Biochemist: The target is hemerythrin from Rhodospirillales: MPLIQWTDDFLIGHTAIDYDHQMLVNITNQVYDMKNAPKVSNAQIGQCMKQLVDYVERHFRREEEIFGATDYPLTDSHKKMHRDLEKVAREIYDLYRREPDLLNFGEVTEFLKRWLLDHILKHDMGYKPYLKG

The starting binder is: DENDEEEYKREMMRFFRRLFSKMYENAAKAIRRFEKMRKKKRRKDDDDDDDDDDDADVSRKLRRAYRHLKRIKKLFRRFMAMMESL

Here is the predicted structure of the unmutated complex.
């Protein structure tokens, strides 16, 4: 059973954004699943975490281009939130890459789950009404 | 509903505070293990010169671990300030 079970409640209604959100959920689930795998190395986990952080950065740029082309009034503050989220995610990845024994992997994956769900379900839904489709 | 929104925000803040505290404590526990390893190696017999390289390695790991503790605290404060402003 996956850490995050995708449902239609996550849908923004924009093809590129919804694809990105599904991919982010899939990558987060993959990082979590590696926690339970008996043969997975710290290097493999770190590579998957890097994939997640890199994808997040690309997704946020696509998302900003999309809602920035609308009348969404919180465009600037949403972009600022994205930079702060990217910085936190990148620093967690750097901490894990350099000192994997100092971070509890279960706590990292729980942070990533709540961070992603809060972003999608709370903050991204704010621009949904401003999209034309 | 304003009360429901404030309660949700407080619950999320409590969750992340607890999580960052646990991340900090796990790193602190690892540092205490590194300190114990360094102290044990310093009490070894003097007939092995390889200990200098190992002691320097443990000391570098300790310095990096303390730096990472500071980074965790900084990230926690930044993240919580961001959540509070939302």
């Amino acid at each position: 059973m996956p850490l995050i079970q995708w449902t239609d409640d996550f849908l923004i209604g924009h093809t590129a954004i919804d694809y990105d959100h599904q991919m982010l959920v899939n990558i987060t689930n993959q990082v979590y699943d590696m926690k339970n795998a008996p043969k997975v190395s710290n290097a493999q986990i770190g590579q998957c975490m890097k994939q997640l952080v890199d994808y997040v950065e690309r997704h946020f740029r696509r998302e900003e281009e999309i809602f920035g082309a609308t009348d969404y009034p919180l465009t600037d503050s949403h972009k600022k939130m994205h930079r702060d989220l990217e910085k936190v995610a990148r620093e967690i990845y750097d901490l894990y890459r350099r000192e994997p024994d100092l971070l509890n992997f279960g706590e990292v994956t729980e942070f990533l789950k709540r961070w992603l769900l809060d972003h999608i379900l709370k903050h991204d839904m704010g621009y949904k009404p401003y999209l034309k489709g | 509903d304003e009360n429901d929104e404030e309660e949700y925000k407080r619950e999320m803040m409590r969750f992340f505070r607890r999580l960052f505290s646990k991340m900090y404590e796990n790193a602190a526990k690892a540092i205490r293990r590194f300190e114990k390893m360094r102290k044990k190696k310093r009490r070894k017999d003097d007939d092995d010169d390889d200990d200098d390289d190992d002691d320097a390695d443990v000391s570098r790991k300790l310095r990096r671990a303390y730096r990472h503790l500071k980074r965790i605290k900084k990230l926690f404060r930044r993240f919580m300030a961001m959540m509070e402003s939302l």

Structural biologist: All the structures and binding outcomes here are computed predictions, not measurements.

Biochemist: Consider L19Y+R71H. Does it raise, lower or preserve binding?

Structural biologist: It lowers predicted binding. The binder's Leu19 rests against target Glu107 and Phe111, while its Arg71 forms a salt bridge with target Glu91. The variant has no reliable pose. Tyrosine may crowd its site and histidine may lose the charge pairing, but their effects can't be separated.

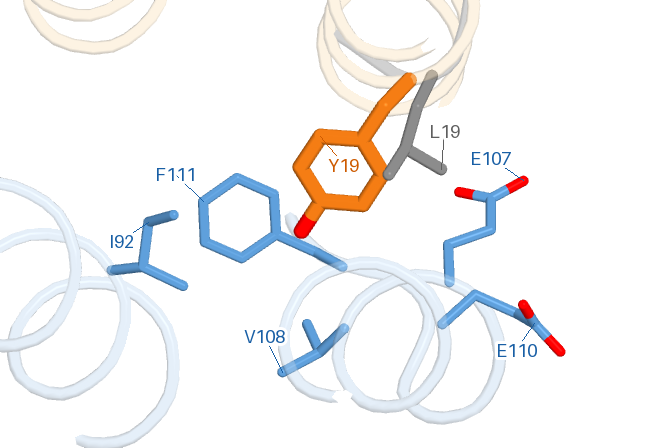
L19Y near target Glu107 and Phe111, with the old side chain gray, the new one orange and target residues blue. In every panel, a dashed line is a polar contact in that particular model; the text counts only contacts that most of the models share.

Biochemist: What happens to affinity with E5D+I72A?

Structural biologist: Predicted affinity falls. In the parent, still the starting design, Glu5 pairs with target Lys122 and Ile72 touches target Leu95. Shorter side chains might fall short of those partners, though the variant's placement is uncertain.

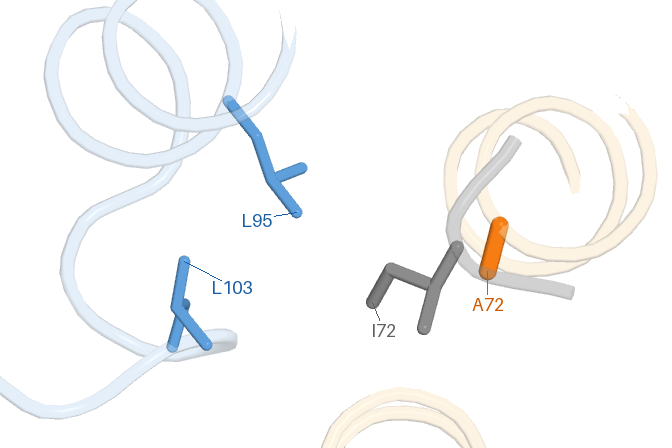
I72A beside target Leu95 and Leu103.

Biochemist: By your best estimate, does Y8R+F15A strengthen, weaken or preserve binding?

Structural biologist: Strengthens it greatly, by this estimate, making this the new parent. On the binder's first helix, Tyr8 hydrogen-bonds to target Asp118 and touches Lys122; its arginine replacement lies against target Leu117 and Leu121. Binder Ala15 keeps phenylalanine's contacts with target Glu110 and Arg114 and adds Phe111.

The pose shifts: binder Glu11 gains a salt bridge to target Arg114, binder Met12 reaches target Phe111, and binder Glu5 loses its bridge. Removing the bulky ring at 15 may let the helix settle better, but neither substitution is tested alone.

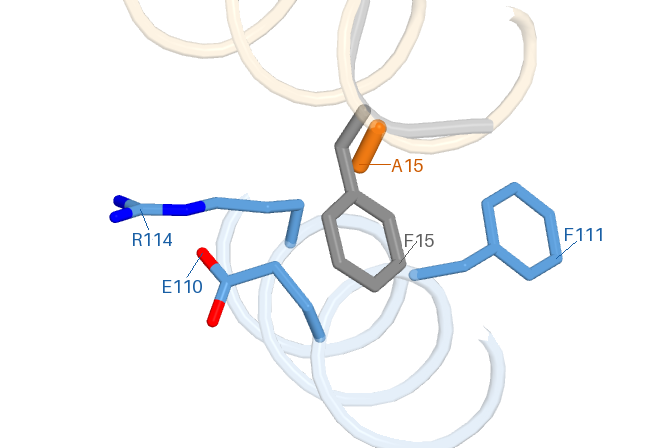
F15A near target Glu110, Phe111 and Arg114, with the old binder laid onto the new pose.

Biochemist: How's binding affected by L75A+L86M?

Structural biologist: Very negatively, in the prediction. The parent's Leu75, on the second helix, meets target Val88 and Glu91, and its terminal Leu86 meets target Met81. No dependable complex emerges. Alanine plausibly leaves a hydrophobic gap, though methionine could contribute too.

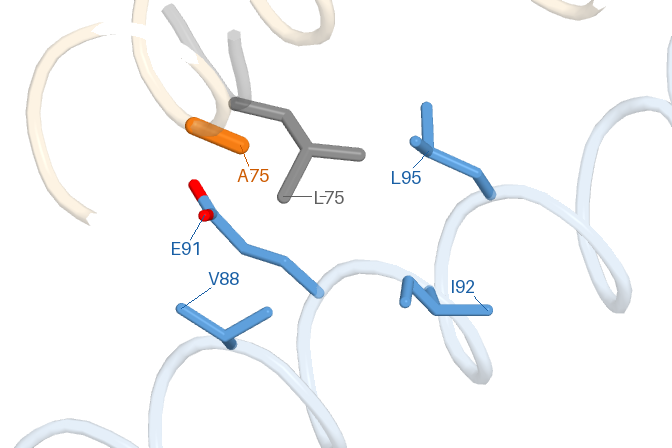
L75A among target Val88, Glu91, Ile92 and Leu95.

Biochemist: Would R64W be a step backward or forward?

Structural biologist: Backward: predicted binding worsens sharply. Binder Arg64 forms a salt bridge with target Glu99 and hydrogen-bonds to the backbone of target Arg98. Tryptophan touches both but makes neither bond, suggesting that this site needs polar partnership more than bulk.

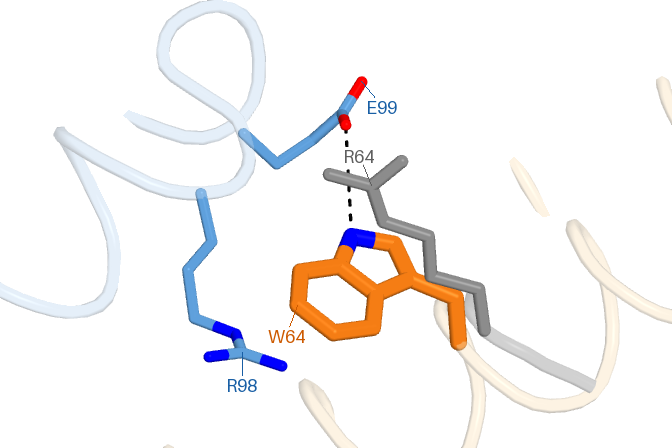
R64W beside target Arg98 and Glu99.

Biochemist: Consider F16N+L75I. Does it raise, lower or preserve binding?

Structural biologist: It lowers predicted binding greatly, leaving no trustworthy pose. Binder Phe16 lies against target Phe111, an aromatic contact that polar asparagine probably can't replace. Isoleucine's branching might also fit target Val88 less well than binder Leu75 does.

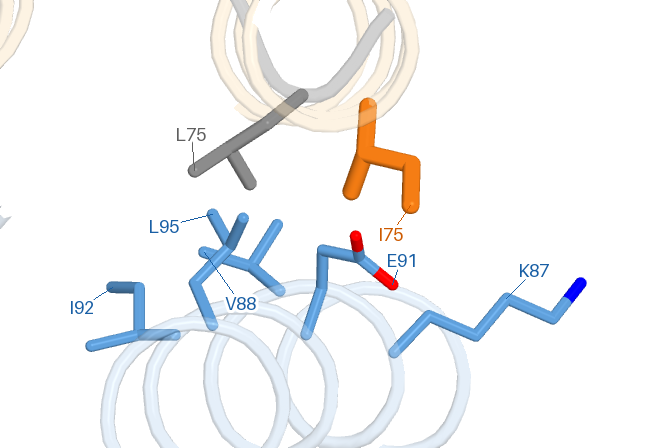
L75I near target Val88, Glu91 and Leu95, with the variant laid onto the parent's pose.

Biochemist: What happens to affinity when E5Q+R8V is introduced?

Structural biologist: Modelled affinity falls. Binder Gln5 still touches target Lys122, now without a complementary charge. Binder Val8 meets target Asp118 instead of Leu117 and Leu121, perhaps lacking the reach, and binder Met12 loses target Phe111.

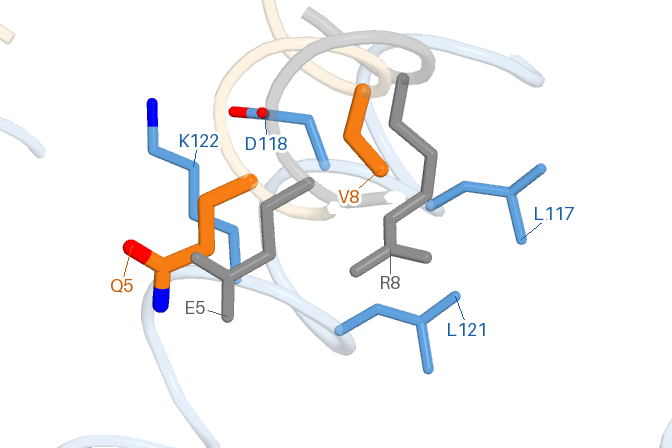
E5Q+R8V near target Leu117, Asp118, Leu121 and Lys122.

Biochemist: Could you estimate whether E5L strengthens, weakens or preserves binding?

Structural biologist: Weakens it greatly, by this estimate. The parent's Glu5 touches target Lys122 without a salt bridge, and the leucine variant can't be placed reliably. Losing a nearby negative charge may matter, but that contact hardly explains so large a drop.

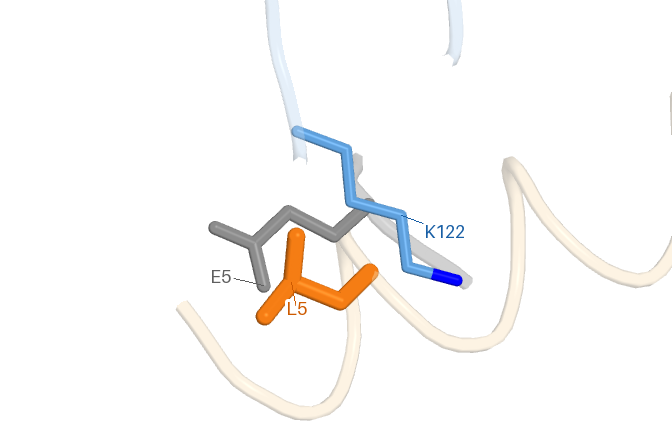
E5L beside target Lys122.

Biochemist: How's binding affected by R8F+K22E?

Structural biologist: Negatively, as modelled. Binder Phe8 keeps target Leu121 and trades Leu117 for Asp118 and Lys122, while binder residue 22 touches target Asn104 with either charge. The cost may lie elsewhere, since binder Met12 loses target Phe111 and Arg114.

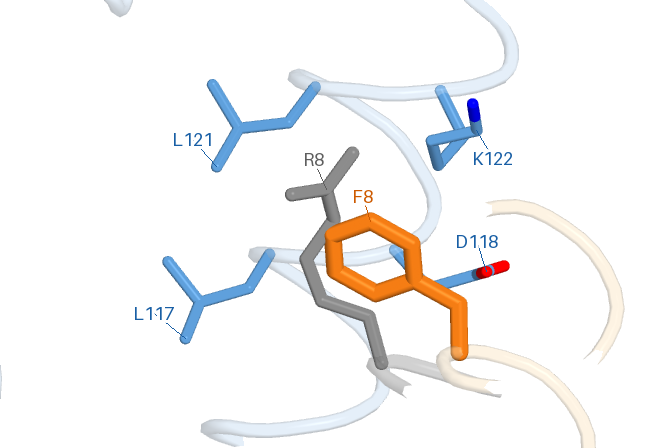
R8F among target Leu117, Asp118, Leu121 and Lys122.

Biochemist: Would L19W+L86T be a step backward or forward?

Structural biologist: A long step backward in predicted binding, with no convincing pose. The parent's Leu19 nestles among target Glu107, Val108 and Phe111, where tryptophan may be too large. Threonine also offers target Met81 less hydrophobic surface than binder Leu86 does.

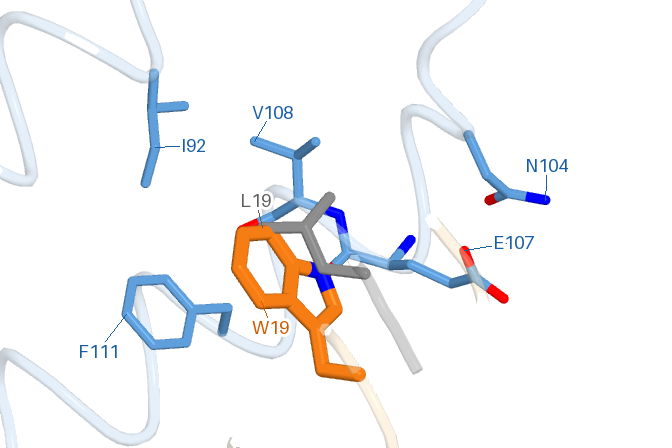
L19W near target Glu107, Val108 and Phe111.

Biochemist: Consider N26S. Does it raise, lower or preserve binding?

Structural biologist: Lowers it, in the prediction. Binder Asn26 hydrogen-bonds to the target backbone at Asp101 and Leu102. Serine only grazes those residues, probably because it is too short to make the same bonds.

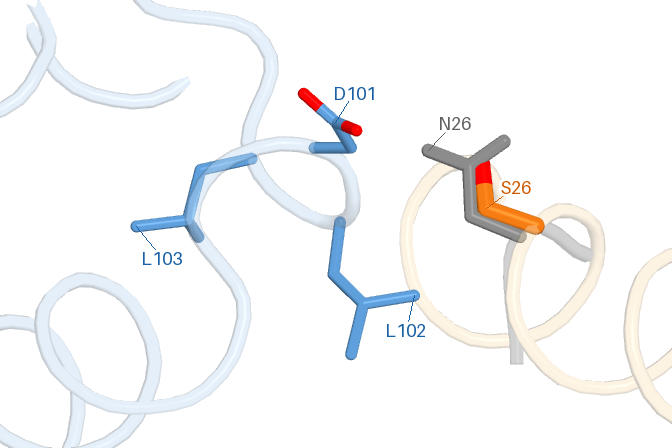
N26S beside target Asp101, Leu102 and Leu103.

Biochemist: What happens to affinity with A27S?

Structural biologist: Computed affinity falls. Alanine and serine both just brush target Leu102, so the local contact explains little. The effect may be indirect: binder Ile72 loses target Leu102, and binder Ala15 loses target Arg114.

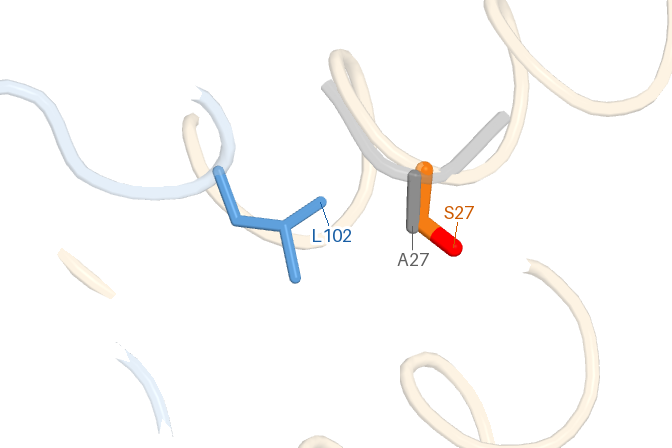
A27S beside target Leu102.

Biochemist: What's your estimate for E11D: stronger, weaker or preserved binding?

Structural biologist: Preserved, by this estimate. Binder Asp11 keeps glutamate's salt bridge with target Arg114, so either acid seems to serve. The parent retains Glu11.

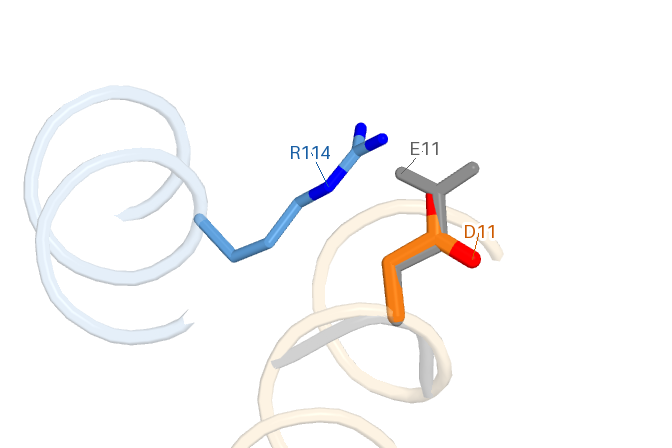
E11D beside target Arg114.

Biochemist: How's binding affected by N26D?

Structural biologist: Very negatively, as predicted. Binder Asp26 still touches target Leu102 but loses the backbone hydrogen bonds. Aspartate matches asparagine's size yet can't donate a hydrogen bond, which, alongside the serine result, suggests that both reach and a donor matter.

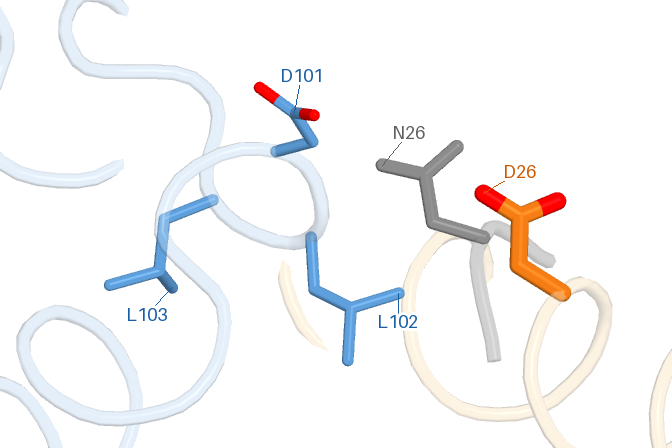
N26D beside target Asp101, Leu102 and Leu103.

Biochemist: Would S85Q be a step backward or forward?

Structural biologist: More like standing still, for predicted binding. The parent's Ser85 has no consistent partner, whereas glutamine hydrogen-bonds to target Lys80. Competition from water may limit that bond's value, and serine stays.

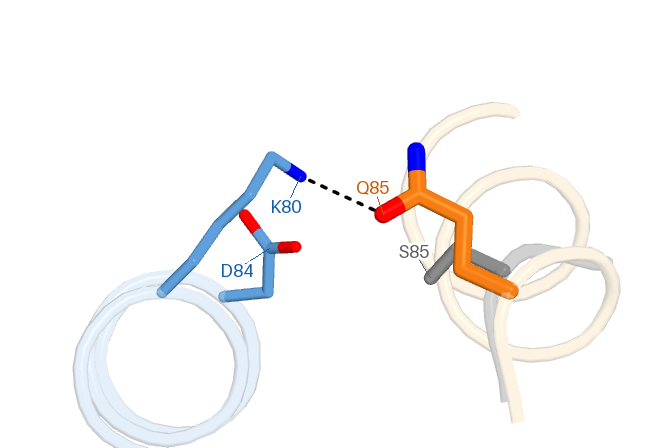
S85Q near target Lys80 and Asp84.

Biochemist: Consider R8M. Does it raise, lower or preserve binding?

Structural biologist: It preserves predicted binding. Binder Met8 holds on to target Leu121 and exchanges Leu117 for Lys122. A long, flexible chain may therefore matter more here than positive charge. The parent keeps Arg8.

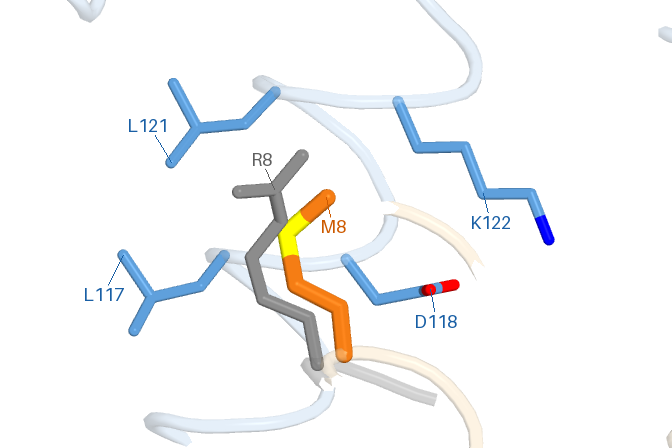
R8M among target Leu117, Asp118, Leu121 and Lys122.

Biochemist: What happens to affinity when R78S is introduced?

Structural biologist: Predicted affinity rises, and this becomes the parent. Binder Arg78 lies against target Lys87 and Val88; serine keeps the lysine contact and hydrogen-bonds to target Glu91. That glutamate's salt bridge passes from binder Arg71 to binder Lys74. Removing a positive charge beside target Lys87 plausibly eases repulsion as well.

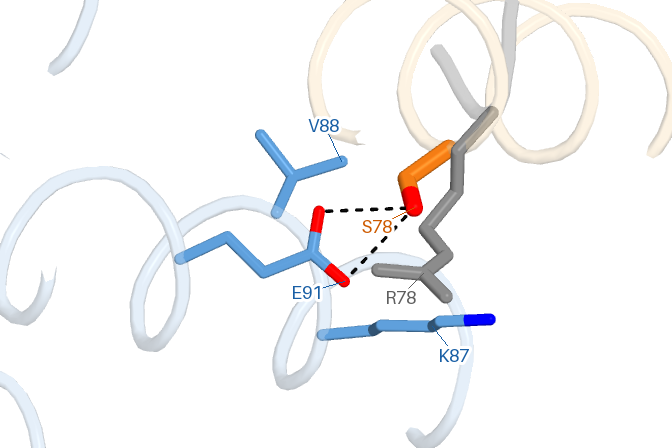
R78S near target Lys87, Val88 and Glu91.

Biochemist: Could you estimate whether M23S+K74R strengthens, weakens or preserves binding?

Structural biologist: Preserves it, by this estimate, so the parent stands. Binder Ser23 trades methionine's contact with target Leu103 for a hydrogen bond to the backbone of target Leu102. Binder Arg74 touches target Glu91 without lysine's salt bridge. The gains and losses may cancel.

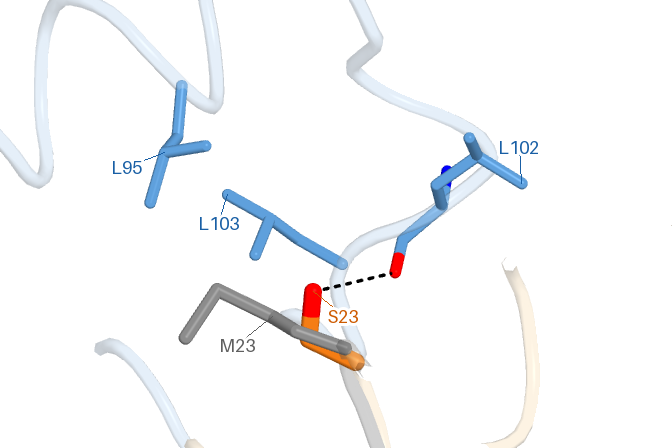
M23S near target Leu95, Leu102 and Leu103.

Biochemist: Which design is best overall?

Structural biologist: The one carrying Y8R+F15A+R78S, predicted with a confident interface to bind far better than the start: DENDEEERKREMMRAFRRLFSKMYENAAKAIRRFEKMRKKKRRKDDDDDDDDDDDADVSRKLRRAYRHLKRIKKLFRSFMAMMESL

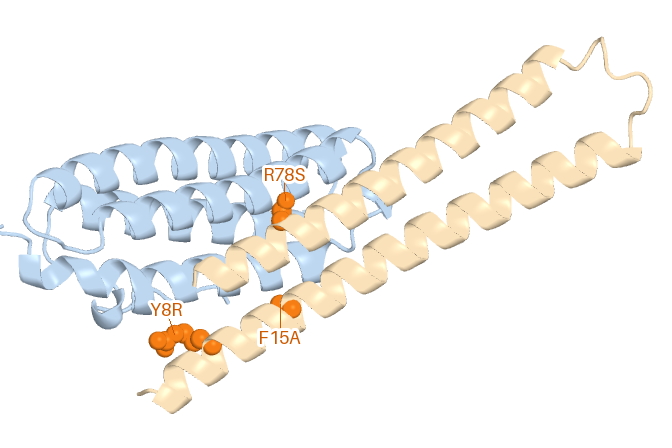
The final complex, with the target pale blue, the binder pale orange and the side chains changed from the start as orange spheres.

Biochemist: So what does this target want from a binder?

Structural biologist: The predictions favor a hydrophobic core, with binder Met12, Phe16, Leu19 and Phe79 around target Phe111, and binder Leu75 against target Val88, Ile92 and Leu95. They also favor a small residue at binder position 15 together with a long, flexible one at 8. Evidence for positions 15, 16, 19 and 75 comes from paired substitutions, and for 12 and 79 from contacts alone.

Around that core, they favor specific polar partners on the binder: an acid at 11 for target Arg114, asparagine at 26 for the target backbone, arginine at 64 for target Glu99, and serine at 78 for target Glu91. They argue against large aromatics at binder positions 19 and 64, leucine at 5, serine or aspartate at 26, serine at 27, and arginine beside target Lys87.